Minibinder variants against a Neisseria sicca RelE/ParE family toxin

The surface covered by the binder was a patch of beta strands, with adjoining loop and helix residues, on a type II toxin-antitoxin system RelE/ParE family toxin from Neisseria sicca. None of these binders was made or assayed, and all structures and binding effects are predictions.

Target sequence: MPPVKPFDIEISRQAQNDLLRFYRFYADQNLSDVGRRVLAAIRSSLNSLTAMPLSGRPVDETGLREWLVTFGKGGYVVLYYADVERSCIEVLKMKSQAELDYQNGGG

Starting 93-residue minibinder: NDKIEILGNHLIAKSHRLEDLIEEAEKNPELVDKAVNVFKKYAHLVKLYKKKVEKYAKENDDEESEKLKKTLKKIIKLYEDLAKKVEKLIKAN

Here is the predicted structure of the unmutated complex.
Amino acid sequence: MPPVKPFDIEISRQAQNDLLRFYRFYADQNLSDVGRRVLAAIRSSLNSLTAMPLSGRPVDETGLREWLVTFGKGGYVVLYYADVERSCIEVLKMKSQAELDYQNGGG
Amino acid sequence: NDKIEILGNHLIAKSHRLEDLIEEAEKNPELVDKAVNVFKKYAHLVKLYKKKVEKYAKENDDEESEKLKKTLKKIIKLYEDLAKKVEKLIKAN
């Protein structure tokens, strides 16, 4: 089969703010090196997604998808849209597992 | 609710990128078919978004429903403006 061209990645302003929030969580605890590794892990995982852009779980009929990024004991959920016409993954929002666990009240 | 708002913001961003593509297609006729295809997909997504906002607003009378209706009005205006530009682009080529 011919090789599939990897998609480009575009990060929305909201998703950029989410990344900053993830970094600040660690930097505020004097763990900025861990924060940098989190951002690198997310970038690496998204780069893998560019080769298989439709692999995220569909959210509904709009084409929005979720992609799980693992990191250490935790992870991050990435909400994105795969724009096939532009060959681009558009990252719209992210949440950390810590945020999801807190919001769910340990449930 | 949260995903409806995110979709709305996404559509606004897409409208601006589509406007840029149309402007390029005015200068470069080889891009006209791409601009039309992107517009058709954008139009379909606007229809889905409109349905989601209207369903939410039918079931809820709160601050979120008013916010979503305002965003929907903005997106409809952007869509109409883009539709006119695409029509002119097609007629010119």
């Amino acid at each position: 089969m011919p090789p599939v061209k990897p998609f480009d990645i575009e990060i929305s302003r909201q998703a950029q703010n989410d990344l900053l929030r993830f970094y600040r969580f660690y930097a505020d605890q004097n763990l900025s090196d861990v924060g940098r590794r989190v951002l690198a892990a997310i970038r690496s995982s998204l780069n893998s997604l560019t080769a298989m852009p439709l692999s995220g779980r569909p959210v509904d009929e709009t084409g929005l998808r979720e992609w799980l990024v693992t990191f250490g004991k935790g992870g991050y959920v990435v909400l994105y849209y795969a724009d096939v016409e532009r060959s681009c993954i558009e990252v719209l929002k992210m949440k950390s597992q810590a945020e999801l666990d807190y919001q769910n009240g340990g449930g | 609710n949260d995903k409806i708002e995110i979709l709305g913001n996404h559509l606004i961003a897409k409208s601006h990128r589509l406007e840029d593509l149309i402007e390029e297609a005015e200068k470069n006729p080889e891009l006209v078919d791409k601009a039309v295809n992107v517009f058709k997909k954008y139009a379909h997504l606007v229809k889905l978004y409109k349905k989601k906002v209207e369903k939410y607003a039918k079931e809820n009378d709160d601050e979120e429903s008013e916010k979503l209706k305002k965003t929907l009005k903005k997106i409809i205006k952007l869509y109409e403006d883009l539709a006119k530009k695409v029509e002119k682009l097609i007629k010119a080529n």

Each variant was built on the current lead, the best design up to that point, and compared with it. The starting design had no reliable placement on the target, so its residues had no assignable contacts. All mutations are in the binder.

Variant 1. D2N/I6E removed a negative charge early in helix 1 and put another in place of a hydrophobic side chain. Predicted affinity for the target worsened. The binding mode remained uncertain, leaving no contacts to explain the drop.

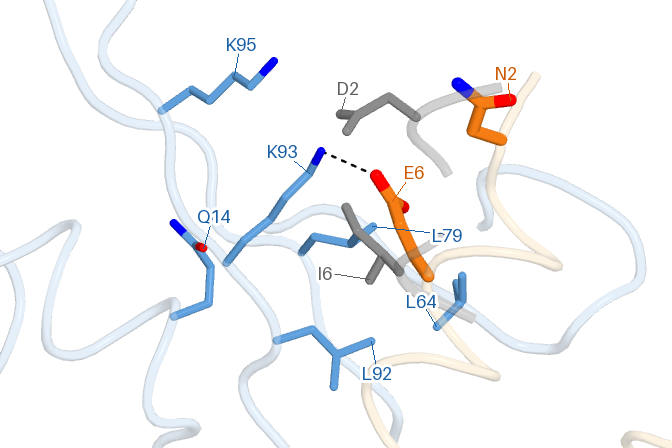
D2N/I6E near target Leu79, Leu92 and Lys93, with old side chains in gray, new ones in orange and target residues in blue. Each close-up shows one of several predicted models, with close polar atoms joined by dashes; a bond that most other predictions lack is treated as absent in the text.

Variant 2. R17L/K34I replaced a basic residue in each of helices 1 and 2 with a hydrophobic one. Here the pair lowered predicted binding. No dependable interface emerged, and the effects of the two mutations could not be separated.

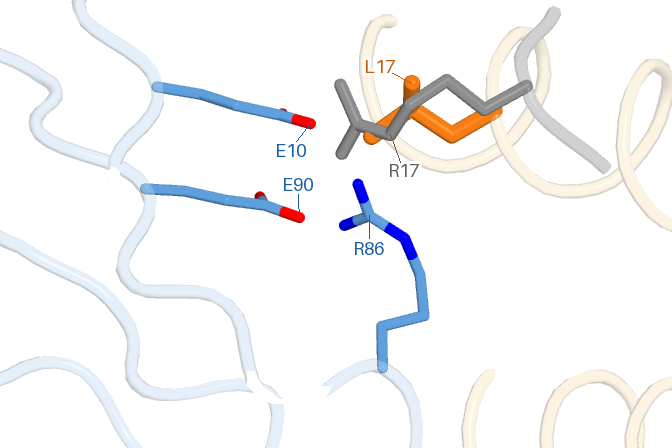
R17L with target Glu10, Arg86 and Glu90.

Variant 3. K3R/L45A kept a positive charge in helix 1 and shortened a leucine in helix 2. Engineered into the current lead, the mutations loosened modelled binding. The placement stayed unresolved, though alanine generally offers less packing surface than leucine.

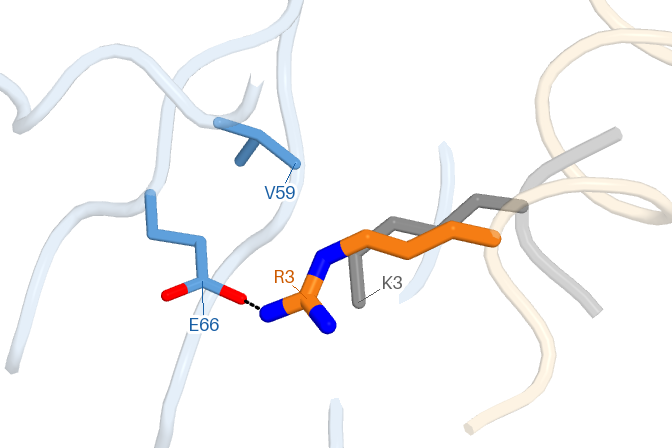
K3R with target Val59 and Glu66.

Variant 4. H10R/K34R placed arginine at one site in each of helices 1 and 2. Computed affinity fell, and the long, positively charged side chains brought no trustworthy binding mode.

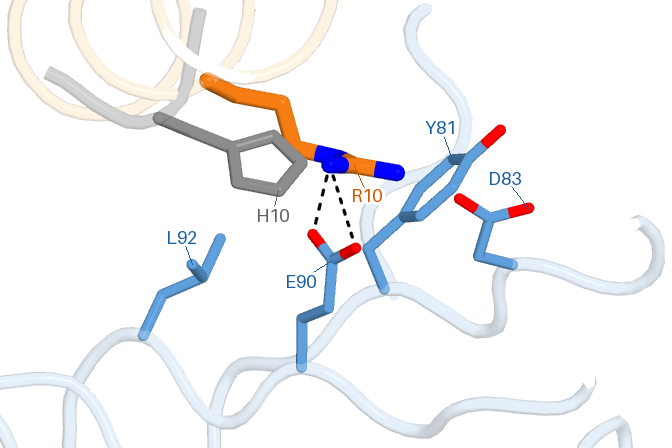
H10R with target Tyr81, Asp83, Glu90 and Leu92.

Variant 5. K3N/K14Y exchanged two helix 1 lysines for an amide and an aromatic ring. Here predicted binding held about steady. With both designs poorly placed, the tie said little about whether those charges could be useful.

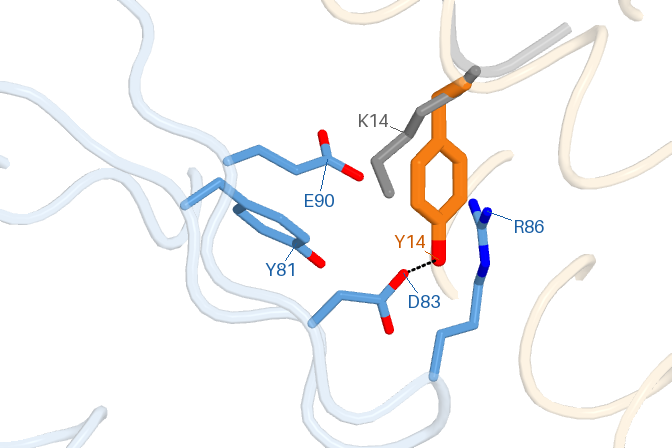
K14Y with target Tyr81, Asp83, Arg86 and Glu90.

Variant 6. D2W/L48Y put large aromatic side chains on helices 1 and 2. Built into the current lead, they roughly preserved modelled binding. The added bulk did not settle the binder on a site, and the lead was unchanged.

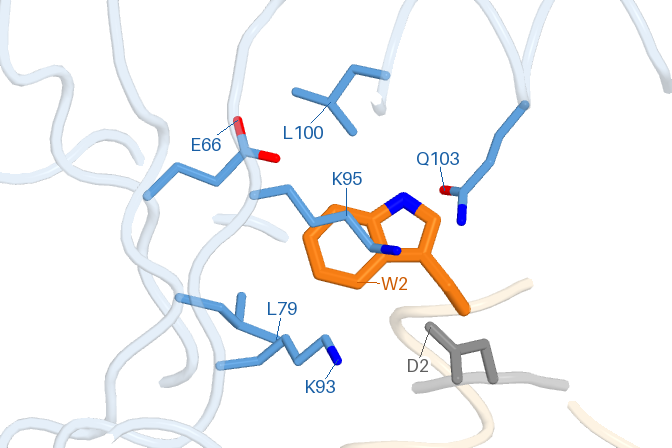
D2W with target Glu66, Leu79, Lys93 and Lys95.

Variant 7. K14V/K52N replaced lysines in helices 1 and 2 with shorter, neutral residues. Expected affinity worsened. Valine and asparagine both suit a helix less well than lysine, but there was no reliable complex in which to trace a cause.

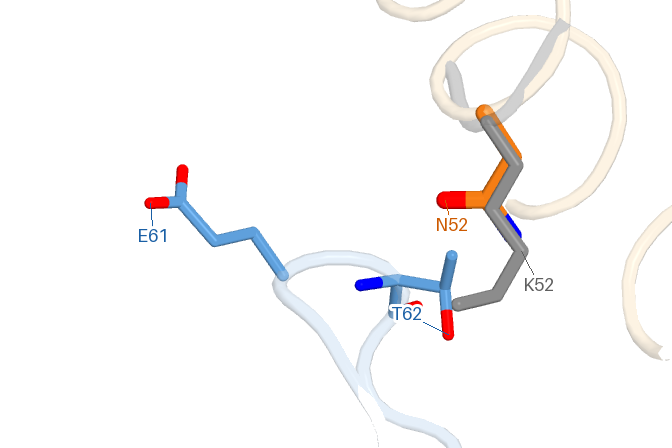
K52N with target Glu61 and Thr62, the old binder laid onto the new pose.

Variant 8. K3L/I6M gave the start of helix 1 a leucine in place of lysine and a flexible methionine in place of isoleucine. Here predicted binding stayed about level. The placement was still uncertain, and neither mutation was kept.

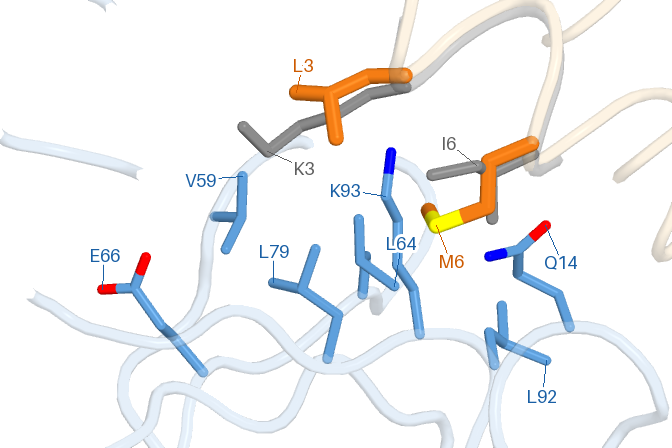
K3L/I6M with target Val59, Leu64, Glu66, Leu79 and Leu92.

Variant 9. K34W/K52E added an indole ring and reversed a charge, both in helix 2. Introduced into the current lead, the pair weakened computed binding. No credible contacts were available to account for it.

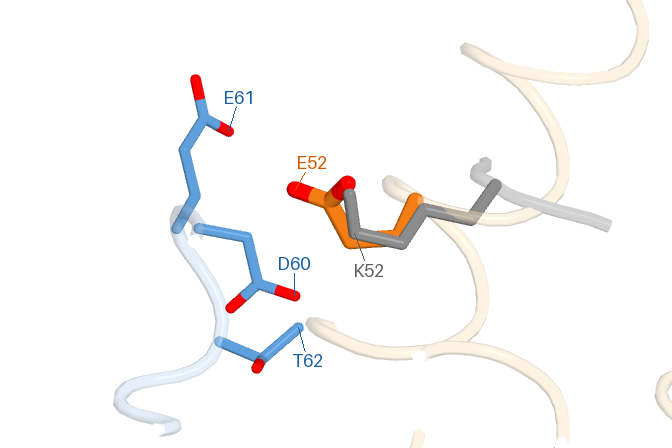
K52E with target Asp60, Glu61 and Thr62.

Variant 10. L48D/K52H made a hydrophobic position in helix 2 acidic and replaced the lysine one turn along. Predicted affinity declined. Aspartate is a poor helix former and costly to bury, but without a settled interface this remained only a possible reason.

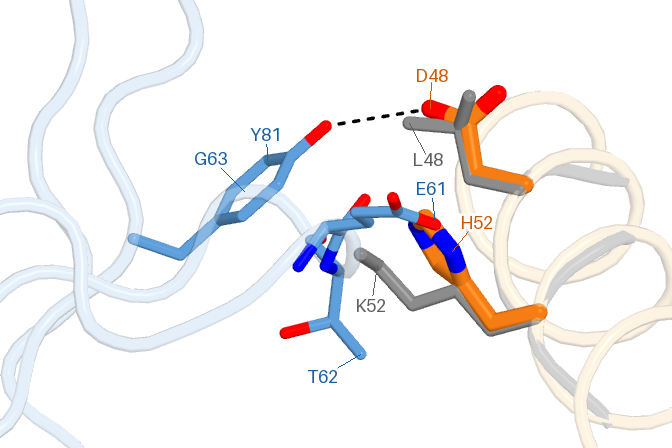
L48D/K52H with target Glu61, Thr62 and Tyr81, the old binder laid onto the new pose.

Variant 11. L7M/R17G/K52L combined a conservative swap in helix 1 with the removal of a positive charge from each of helices 1 and 2. Here modelled binding dropped. Glycine may have loosened helix 1, though the unresolved complex could not confirm that.

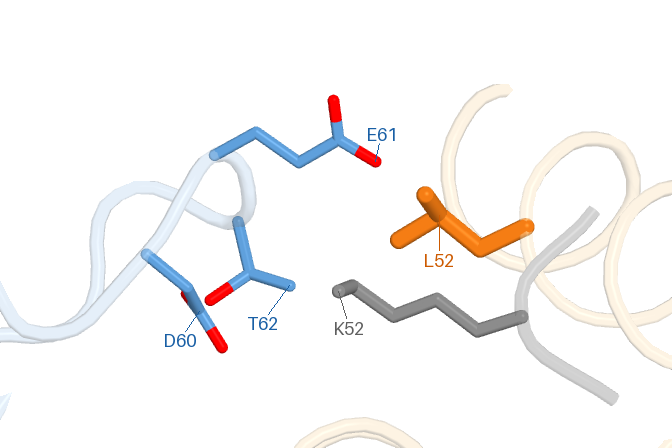
K52L with target Asp60, Glu61 and Thr62.

Variant 12. R17P/L48S put proline into helix 1 and a small polar residue into helix 2. Engineered into the current lead, the mutations reduced predicted binding. The placement remained doubtful, and proline, which lacks a backbone NH, could have disturbed the helix.

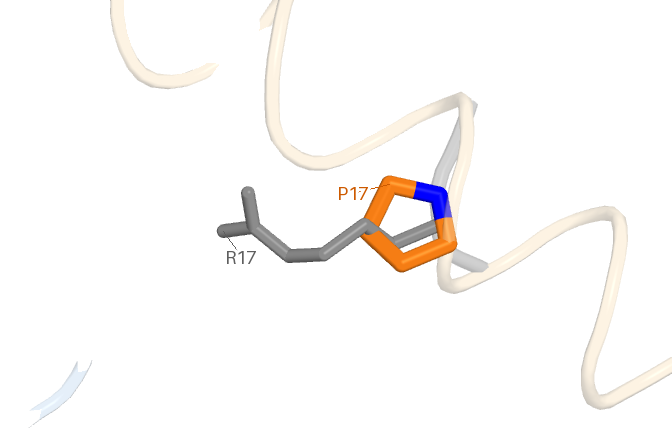
R17P, with the old binder laid onto the new pose and no target residue close enough to draw.

Variant 13. I6F/R17E/K52R enlarged a hydrophobic residue and reversed a charge in helix 1, while keeping a positive charge in helix 2. Computed affinity worsened, again without a dependable interface. Every variant so far that replaced Arg17 had fared worse, though each carried other mutations too.

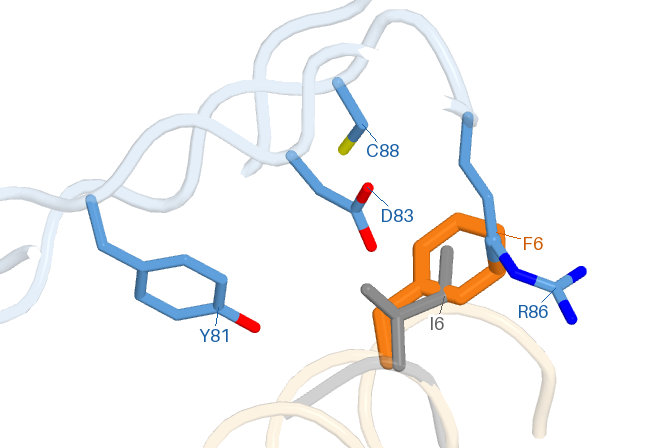
I6F with target Tyr81, Asp83, Arg86 and Cys88, the old binder laid onto the new pose.

Variant 14. K3R/H10L/A13R changed three residues along one face of helix 1, none with an assignable contact beforehand. Here predicted binding rose sharply, and the variant became the current lead, now with a well-defined placement. Binder Arg3 rested against target Val59 and formed a salt bridge with Glu66. Binder Leu10 packed against target Tyr81, and binder Arg13 paired with target Glu90. A hydrophobic contact flanked by matched charges plausibly fixed the helix against the strands. No single mutation could be credited: K3R had also appeared, alongside L45A, in the poorer variant 3. Arginine at position 10 in variant 4 had produced no such interface, consistent with a nonpolar preference there.

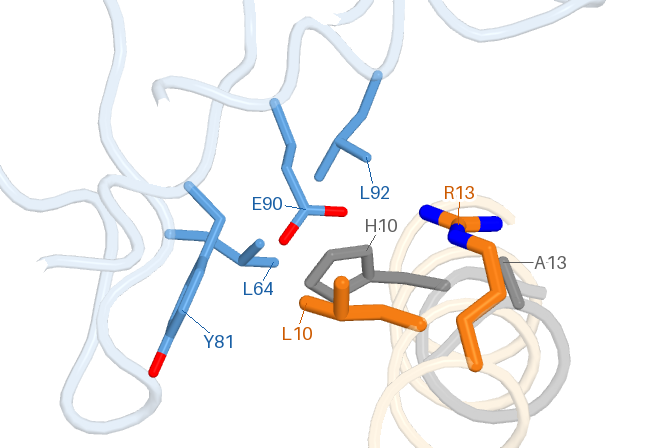
H10L/A13R with target Leu64, Tyr81, Glu90 and Leu92.

Variant 15. R3D/L7V/K14Q altered three contact residues in helix 1. Arg3 had engaged target Val59 and Glu66, Leu7 had lain against target Thr62, and Lys14 had touched target Tyr81 while pairing with Asp83. Built into the current lead, the mutations loosened modelled binding and were discarded. Asp3 only grazed target Leu79, Val7 packed against Leu64 instead of Thr62, and Gln14 made just marginal contact with Tyr81 and Asp83. Elsewhere, binder Asp2 lost its packing with target Lys93, and binder Arg17 its salt bridge with Asp83. Removing positive charges that faced acidic target residues probably contributed.

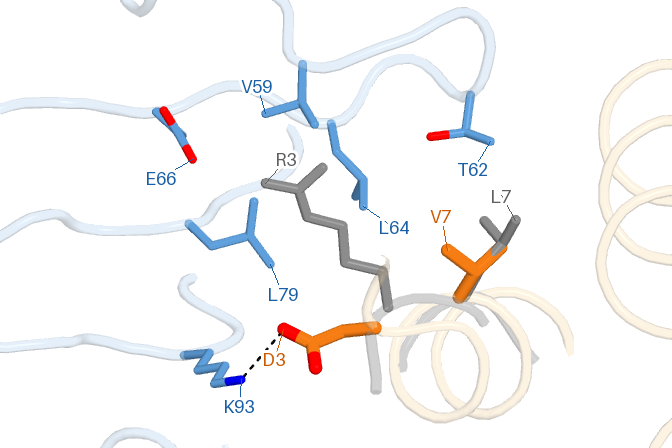
R3D/L7V with target Val59, Thr62, Leu64, Glu66 and Leu79.

Variant 16. D2E/N37R lengthened Asp2 in helix 1, which had packed and formed a salt bridge with target Lys93, and replaced Asn37 in helix 2, which had no persistent target contact. Predicted affinity improved, making this the current lead. Glu2 formed salt bridges with target Lys93 and Lys95, probably helped by its extra methylene, and Arg37 paired with target Glu85. Binder Leu10 also gained contact with target Leu92, and binder Lys14 paired with Glu90, while binder Arg17 let go of Asp83. Either mutation, or both, could have supplied the gain.

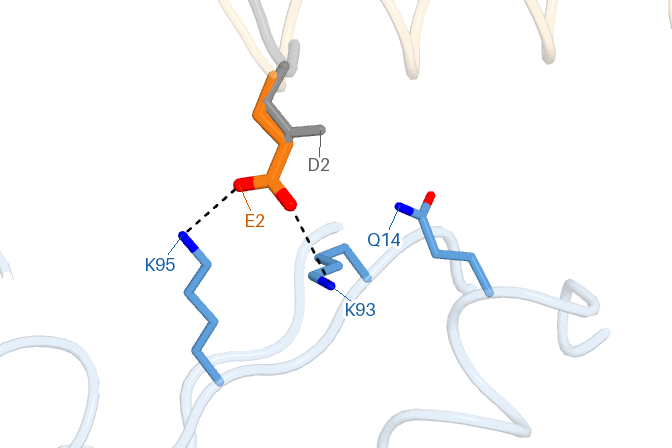
D2E with target Gln14, Lys93 and Lys95.

Variant 17. R17K/R37N changed Arg17 in helix 1, which had bridged target Glu10 and Glu90 while lying against the like-charged Arg86, and reverted Arg37, the partner of target Glu85. Here computed binding fell, and the lead stood. Lys17 still paired with Glu10 and lay against Arg86 but lost Glu90, and Asn37 made no lasting contact. Binder Lys14 also came close to target Arg86. The lost charge pairs were a likely cause, since arginine's broad guanidinium group can span carboxylates more readily than lysine's amine, but the reversion may have mattered as much.

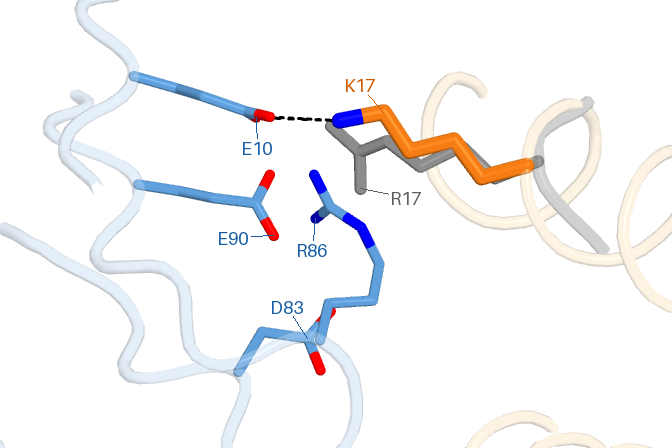
R17K with target Glu10, Asp83, Arg86 and Glu90.

Variant 18. N1S/L45I replaced the N-terminal Asn1, which had no stable target contact, and Leu45 in helix 2, which had packed against target Thr62. Engineered into the current lead, the pair tightened predicted binding and was kept. Ser1 likewise made no steady contact, and Ile45 still met Thr62. Binder Leu7 gained packing with target Leu64, binder Tyr42 hydrogen-bonded to target Tyr81, and binder Lys14 approached the like-charged Arg86. Lost were the contacts of binder Leu10 with Leu92, Arg17 with Glu90 and Lys52 with Thr62. The branched isoleucine may have reseated the helices, but these mixed changes did not clearly explain the gain.

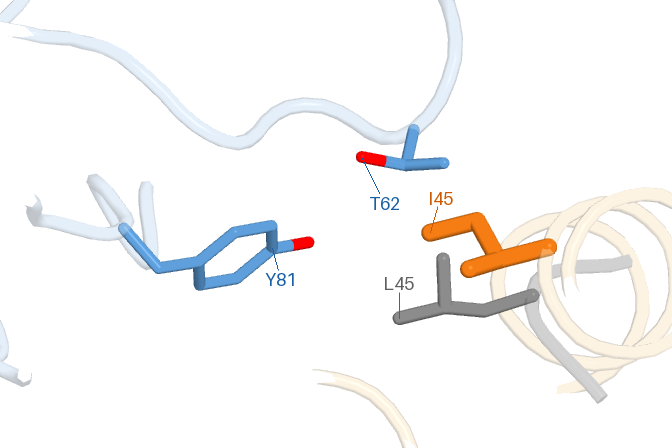
L45I with target Thr62 and Tyr81.

Variant 18 was the best design overall, with a confidently modelled interface and far better predicted binding than the start. It carried N1S/D2E/K3R/H10L/A13R/N37R/L45I.

Final sequence: SERIEILGNLLIRKSHRLEDLIEEAEKNPELVDKAVRVFKKYAHIVKLYKKKVEKYAKENDDEESEKLKKTLKKIIKLYEDLAKKVEKLIKAN

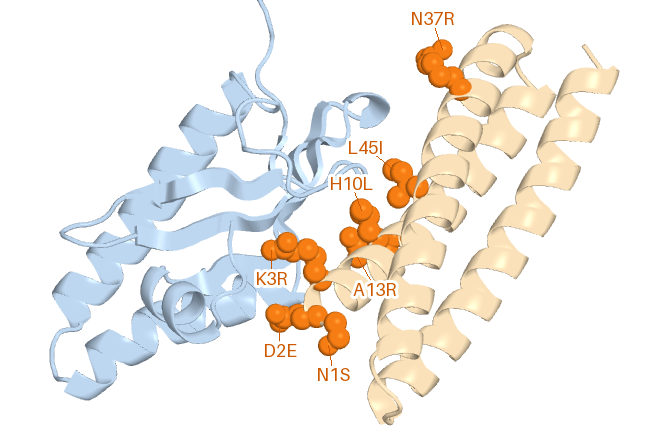
The whole final complex, with the target in pale blue, the binder in pale orange and side chains that differ from the start as orange spheres.

The predictions favored a nonpolar center on helix 1: binder Ile6 against target Leu79, Leu92 and Lys93, Leu7 against Thr62 and Leu64, and Leu10 against Tyr81. Around it they favored long side chains of complementary charge. Binder Glu2 faced target Lys93 and Lys95, Arg3 faced Glu66, Arg13 faced Glu90, Lys14 faced Asp83 and Glu90, and Arg17 faced Glu10, with the nearby target Arg86 apparently tolerated.

On helix 2, the favored design set Tyr42 against target Tyr81, aliphatic Ile45 and Leu48 against the Thr62 loop, and Lys52 opposite Asp60. Target Glu85 was met by binder Val38 and Lys41. Arg37 no longer held it in the final model, so that residue's role was less certain.

The predictions argued against charges at binder positions 6, 10 and 48, shortening the side chain at 45, replacing Arg17, and removing the positive charges at 3 and 14 once the interface had formed. These cautions all rested on combined mutations, many in poorly placed designs, so they applied more firmly to the overall pattern than to any single residue.